The target is the uncharacterized lipoprotein YajG of Escherichia coli.

Target sequence: CAKPPTTIEVSPTITLPQQDPSLMGVTVSINGADQRTDQALAKVTRDNQIVTLTASRDLRFLLQEVLEKQMTARGYMVGPNGPVNLQIIVSQLYADVSQGNVRYNIATKADIAIIATAQNGNKMTKNYRASYNVEGAFQASNKNIADAVNSVLTDTIADMSQDTSIHEFIKQNAR

Starting binder sequence: MRDPEELFEELFEEADEDVDRLEELLSRLISRYGDLEGEEGREFRRALYRYKRRFLRLRRERDARQ

The two are predicted to dock like this:
């Protein structure tokens, strides 16, 4: 019999902010980093063995893509050089799965930071944290876990799109 | 408690083949009645076992399409 896959799809909804038309010609550089202490998204017991589930794609590049889309939607140009660099960092993304005899619980947390650094050395850090909890019947499937991970990421990404503090920092520091 | 089989059939009918909705409804029913003591609890858990197989088949089929 085929073994269950050890990866789960990470495909959150990417909420985009409104455009600011005053931003014509402003360039930002963006890079992602993964500072999780464990690459596992979840660890679940199946057939008396611990199965470790990992992301189907590199979170550094996923988060870079998310931030690039959001900044482009605001009206920035994204390129290798510019007056402000944005580093997006995942420090936590984990689904804590508890399975009882006939029910399960998935408690998922995300912690993502954006560090904006201007050429003059001015620096700003914003943290975005979200939790998502779900209960279900019997045992958690890979889809149940993936849905929880994608839900917490979607919530975190929505918070990022609504926060104007990084945007205001760039406007103040991009000459 | 009413007949457990009637309770489960009502949940399956209410969900109308929406597997996510069915799982939510089942989770709530299990939370409410899963730990009843005595013969009433045993009857609930026996019915739960039969409907577990039906639910898991539906979830597998849904997951295979996605």
């Amino acid at each position: 019999c085929a073994k269950p896959p050890t990866t789960i799809e990470v495909s959150p909804t990417i909420t985009l902010p409104q455009q600011d038309p005053s931003l014509m010609g402003v360039t930002v550089s963006i890079n992602g980093a993964d500072q999780r202490t464990d690459q596992a998204l979840a660890k679940v017991t199946r057939d008396n063995q611990i199965v470790t589930l990992t992301a189907s794609r590199d979170l550094r590049f996923l988060l870079q893509e998310v931030l690039e889309k959001q900044m482009t939607a605001r009206g920035y140009m994204v390129g290798p050089n510019g007056p402000v660099n944005l580093q997006i960092i995942v420090s936590q993304l984990y689904a804590d799965v508890s399975q009882g005899n006939v029910r399960y619980n998935i408690a998922t947390k995300a912690d993502i930071a954006i560090i904006a650094t201007a050429q003059n050395g001015n620096k700003m850090t914003k943290n975005y944290r979200a939790s998502y909890n779900v209960e279900g019947a019997f045992q958690a499937s890979n889809k149940n876990i993936a849905d929880a991970v994608n839900s917490v990421l979607t919530d975190t990404i929505a918070d990022m799109s609504q926060d104007t503090s990084i945007h205001e920092f760039i406007k103040q520091n991009a000459r | 408690m009413r007949d457990p089989e009637e309770l489960f059939e009502e949940l399956f009918e209410e969900a109308d083949e929406d597997v996510d909705r069915l799982e939510e409804l089942l989770s709530r029913l299990i939370s409410r009645y899963g730990d009843l003591e005595g013969e009433e609890g045993r009857e609930f858990r026996r019915a739960l076992y039969r409907y577990k197989r039906r639910f898991l088949r539906l979830r597998r089929e849904r997951d295979a399409r996605q």

All structures and binding outcomes here are computational predictions, and none has been measured.

## Mutant 1

S31->R replaces a serine on binder helix 2 that only grazes target R103. The modelled interface improves, and this mutant becomes the baseline. R31 forms a salt bridge with target E135, and binder D35 gains another with target R103. These charge pairs probably outweigh a lost hydrogen bond from the binder S27 backbone.

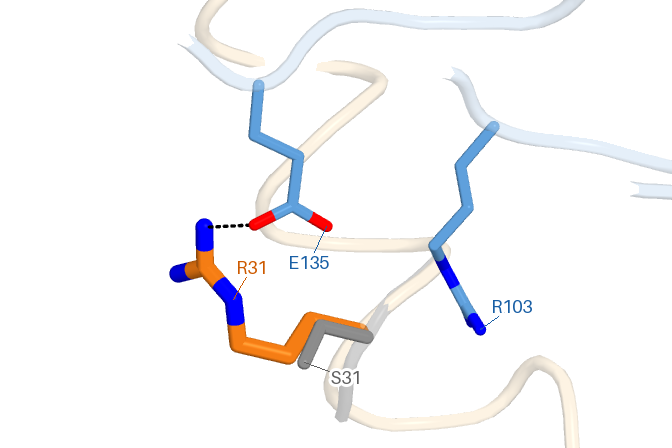
S31->R, with the old side chain gray, the new one orange, and target R103 and E135 blue. Dashes in these pictures mark polar contacts in a single prediction; the text goes by what most predictions agree on, which may be fewer bonds.

## Mutant 2

D20->E/S27->Y/R62->D/D63->N spans helices 2 and 3. Binder S27 rests on target G136, and R62 on target K143, which D20 and D63 only brush. The modelled interface deteriorates. Y27 hydrogen-bonds to target E135 and E20 pairs with K143, but E20 also nears the like-charged target D147. Positions 62 and 63 disengage and the binder R31 salt bridge disappears, so several causes are possible.

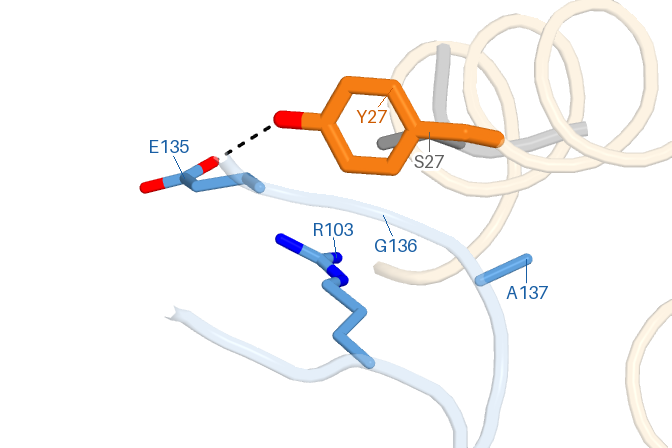
S27->Y beside target R103, E135, G136 and A137.

## Mutant 3

E23->D shortens a helix 2 acid that packs against target Y104 and hydrogen-bonds to both Y104 and the target A137 backbone. The result is a poorer modelled interface. D23 keeps both bonds but packs against target G136 instead, and binder D35 loses its salt bridge. In this background, the shorter reach may shift the helix unfavorably.

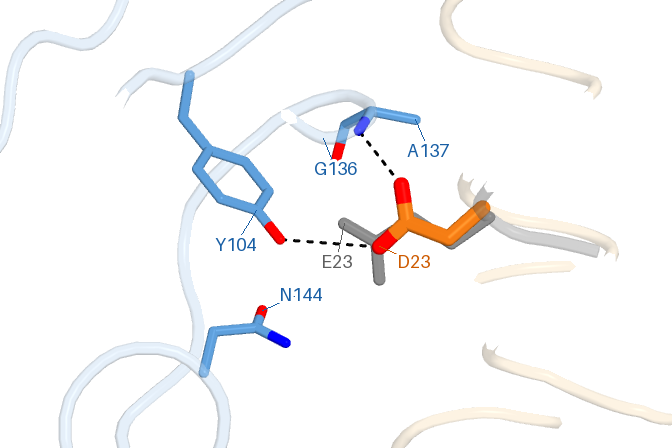
E23->D with target Y104, G136 and A137.

## Mutant 4

L56->Y enlarges a helix 3 residue in light contact with target F138 and Q139. The modelled interface worsens. Although Y56 lies against F138 and bonds to the Q139 backbone, binder R59 loses its hydrogen bond to target N144, suggesting that the ring disturbs its neighbor.

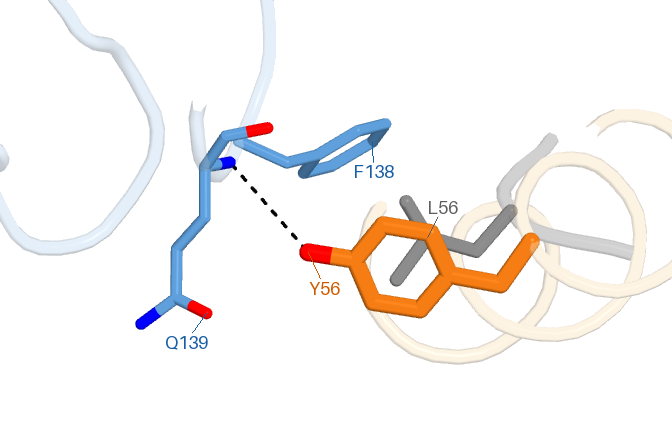
L56->Y beside target F138 and Q139.

## Mutant 5

R59->I removes a helix 3 arginine that hydrogen-bonds to target N144 and the target Q139 backbone. The modelled interface deteriorates sharply, and the binder cannot be placed reliably. The isoleucine side chain can make neither bond, and its branching close to the backbone may fit poorly here.

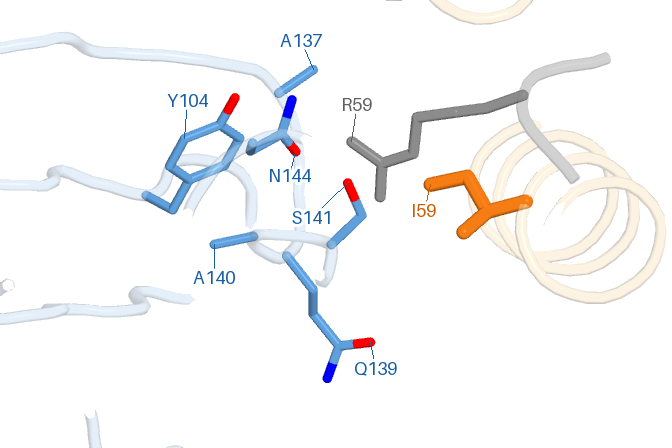
R59->I among target Q139, S141 and N144.

## Mutant 6

E23->D/S27->T/Y49->M/R59->Q alters three contact residues: E23 at target Y104 and A137, S27 at target G136, and R59 at target Q139 and N144. Y49, on binder helix 3, has no stable partner. A large deterioration of the modelled interface follows. With no dependable binding geometry, contacts cannot identify the cause.

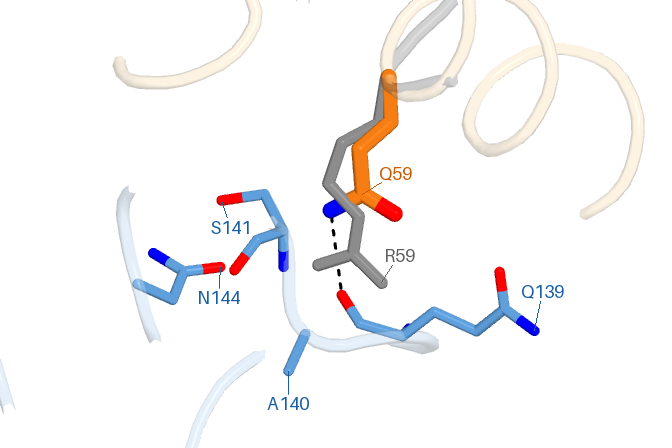
R59->Q near target Q139, S141 and N144, with the old binder laid onto the new pose.

## Mutant 7

Q66->D changes the binder's last residue, which skims target K143. The modelled interface holds level, and the baseline stays. D66 finds no lasting partner. Binder D20 gains packing against K143 while R31 loses its salt bridge, so gains and losses may cancel.

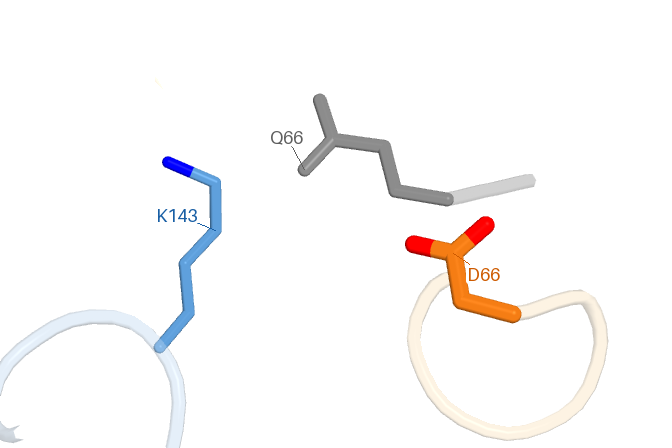
Q66->D near target K143.

## Mutant 8

E43->A/Y49->M/R59->Q lies entirely on helix 3. Of the old residues, only R59 engages the target, at Q139 and N144. The modelled interface improves slightly, and all three mutations are carried forward. M49 brushes target V102, Q59 brushes target S141 and N144, and A43 stays clear. These contacts do not explain the gain, but arginine is evidently dispensable at 59 in this combination.

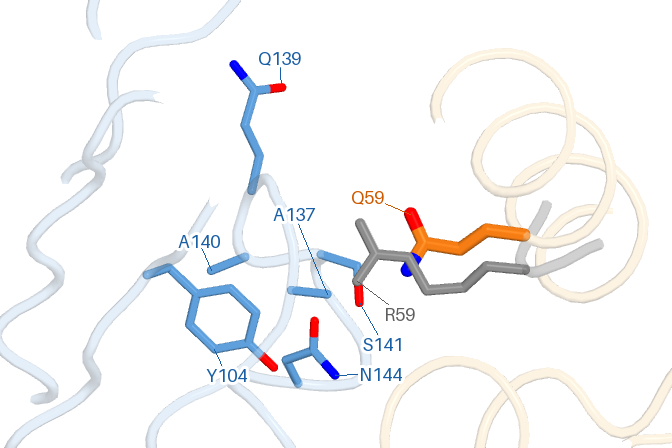
R59->Q with target Q139, S141 and N144.

## Mutant 9

S27->T adds a methyl group to the helix 2 residue lying on target G136. The modelled interface improves, and T27 joins the baseline. It packs against target E135 and G136 and hydrogen-bonds to the target A137 backbone. Threonine probably suits this strand because glycine leaves room for the methyl while the hydroxyl reaches exposed backbone.

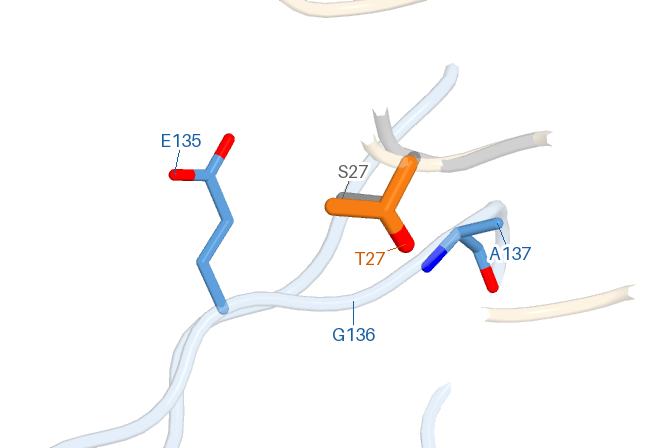
S27->T against target E135, G136 and A137.

## Mutant 10

D35->Q neutralizes the binder loop residue paired with target R103. Here the modelled interface deteriorates. Q35 hardly reaches R103, and the binder I30 backbone also loses its hydrogen bond to that arginine. Giving up both interactions with little in return is the likely cost.

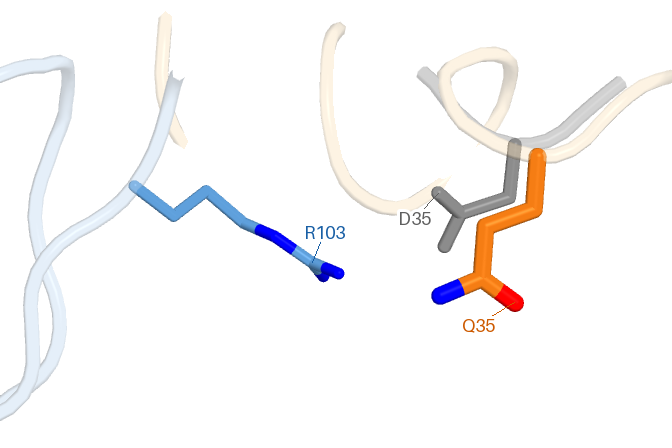
D35->Q beside target R103.

## Mutant 11

E23->D returns on a baseline in which E23 hydrogen-bonds to target Y104, N144 and the A137 backbone. The modelled interface deteriorates severely, leaving no trustworthy placement. The penalty may exceed that in mutant 3 because binder R59 is no longer there to hold N144.

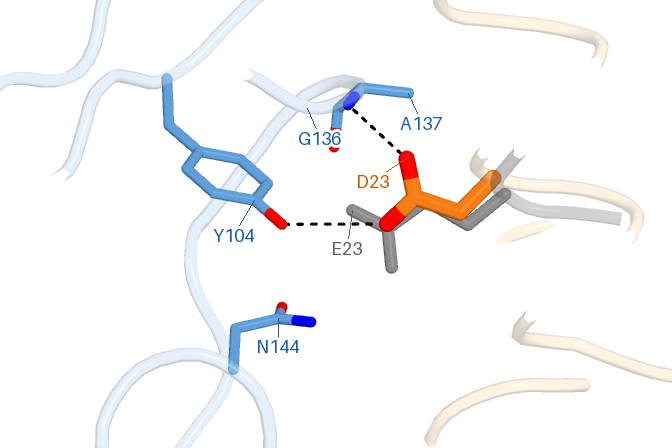
E23->D near target Y104, A137 and N144.

## Mutant 12

E23->D/G34->I/D35->N/R53->P combines the same shortening with two loop mutations and one on helix 3. Binder G34 grazes target R103, D35 pairs with it, and R53 has no stable contact. A slight improvement in the modelled interface brings all four into the baseline. D23 keeps the bonds to target Y104 and A137, while N35 and P53 make no steady contact. New packing joins binder I34, L26 and L56 to target V102, A137 and Q139, respectively. This may compensate for the shorter acid and the lost salt bridge, although no single mutation can be credited.

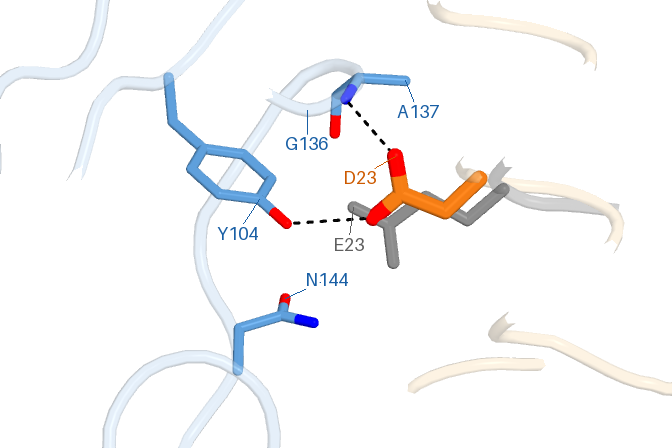
E23->D among target Y104, G136, A137 and N144.

## Mutant 13

R31->S removes the helix 2 arginine paired with target E135. The modelled interface is essentially unchanged, and the baseline keeps R31. S31 hydrogen-bonds to target R103, which no longer has binder D35 as a partner, and this may offset the missing salt bridge.

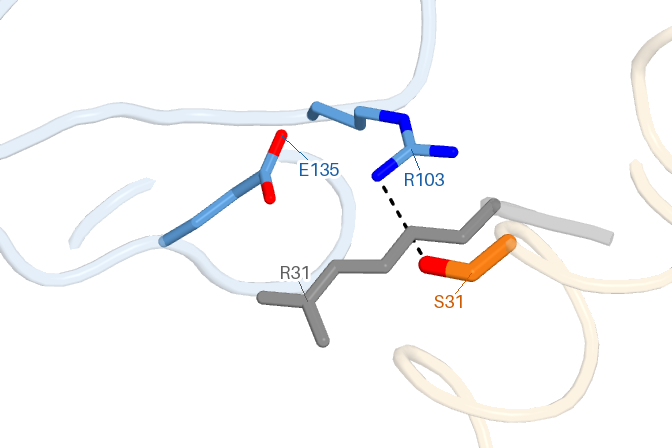
R31->S with target R103 and E135.

## Mutant 14

Q59->L replaces a helix 3 glutamine that now bonds to the target Q139 backbone and rests on target S141. The modelled interface neither improves nor deteriorates, so Q59 stays. L59 retains the S141 packing without the bond. Its tolerance suggests that shape, more than hydrophobicity, hindered isoleucine, though the backgrounds differ.

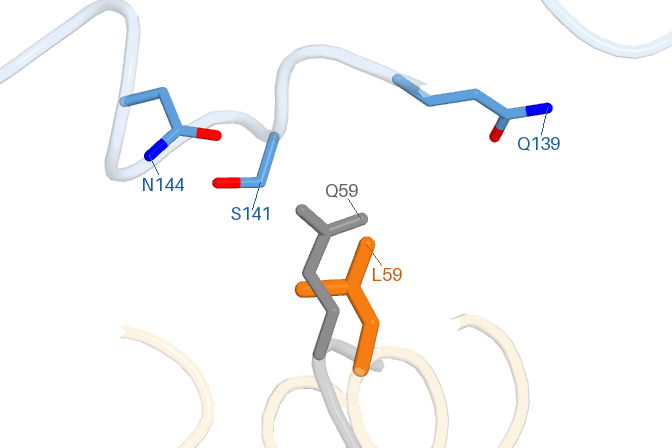
Q59->L beside target Q139, S141 and N144.

## Mutant 15

D20->Y replaces a helix 2 acid that pairs with target K143 but sits near target D147. The modelled interface improves, making this the baseline. Y20 packs against K143, probably using the lysine's hydrocarbon stem while avoiding repulsion from D147. Elsewhere, binder L26 reaches target F138, and binder R60 forms a salt bridge with target D47.

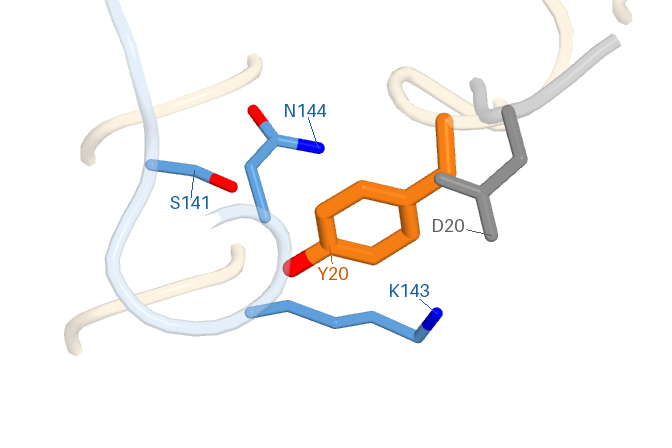
D20->Y with target S141, K143 and N144.

## Mutant 16

Y20->D/T27->F/L36->V/E40->D changes the binder residues facing target K143 (Y20) and target G136 and A137 (T27), plus two without stable contacts, in the loop and helix 3. The modelled interface stays about level, and nothing is carried forward. D20 regains its salt bridge and its like-charged neighbor. F27 spreads across target R103, E135 and G136, perhaps compensating for the loss of Y20 and of the binder R31 salt bridge.

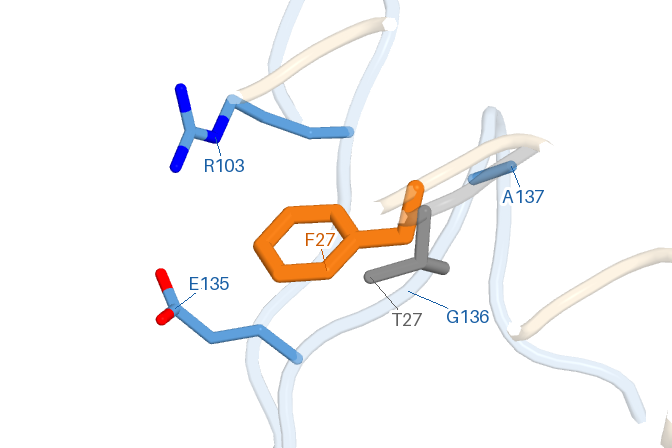
T27->F against target R103, E135, G136 and A137.

## Mutant 17

Y20->D/T27->F/E40->D alters the same contact residues but leaves binder L36 intact. Again the modelled interface shows little change, and the baseline stands. D20 and F27 behave much as in mutant 16, implying that leucine versus valine at 36 matters little.

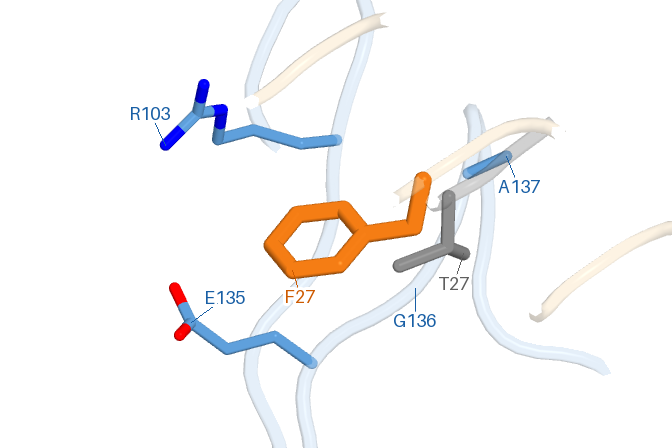
T27->F beside target R103, E135, G136 and A137.

## Mutant 18

A64->M lengthens a residue near the end of helix 3 that touches target A2. There is no appreciable change in the modelled interface, and A64 remains. M64 also reaches target K3, but extra contact with this probably flexible chain end seems to add little.

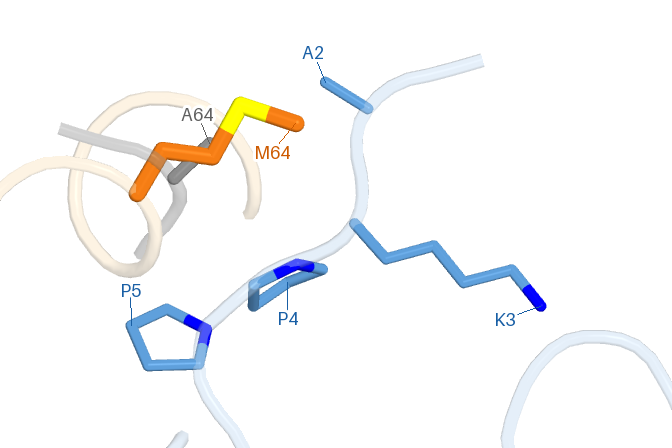
A64->M near target A2, K3, P4 and P5.

## Mutant 19

Q59->Y puts an aromatic ring where glutamine contacts target Q139 and S141. The modelled interface deteriorates greatly, and the mutation is dropped. No reliable complex is predicted, plausibly because the ring is too bulky and rigid to fit beside this target loop.

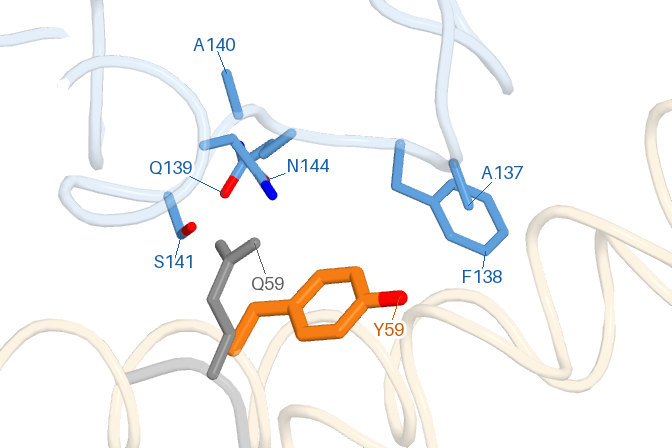
Q59->Y among target Q139, A140, S141 and N144.

## What the predictions favor

The best design is mutant 15. Its modelled interface is far better than the starting one and is predicted with moderate confidence.

Final sequence: MRDPEELFEELFEEADEDVYRLDELLTRLIRRYINLEGEEGRAFRRALMRYKPRFLRLQRERDARQ

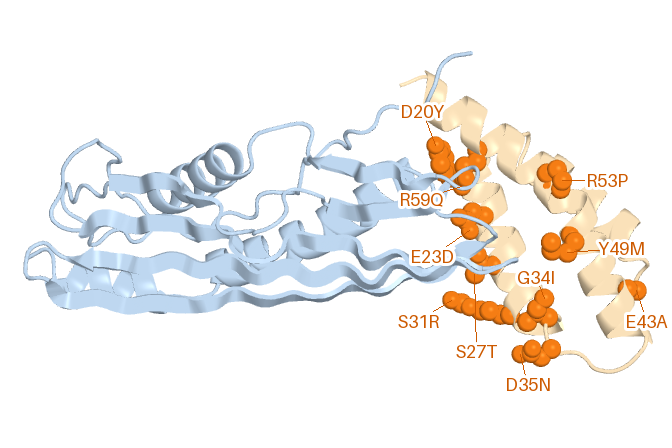
The final complex, with the target pale blue, the binder pale orange, and side chains that differ from the start as orange spheres.

On binder helix 2, the predictions favor tyrosine at 20 against target K143, an acid at 23 bonding to target Y104 and A137, and threonine at 27 over target G136. Arginine at 31 pairs with target E135, although serine does about as well in a later background. Nonpolar contact centers on target F138, surrounded by binder L26, L48, K52 and F55, none of which is tested by mutation. Binder I34 and L48 cover target V102. At binder position 59, flexible glutamine, leucine or arginine is accommodated.

The predictions disfavor isoleucine or tyrosine at 59 and tyrosine at 56. They also disfavor shortening E23 or neutralizing D35 alone, changes tolerated only in a combination that adds packing elsewhere. The mutations tried at binder positions 64 and 66 bring no predicted benefit.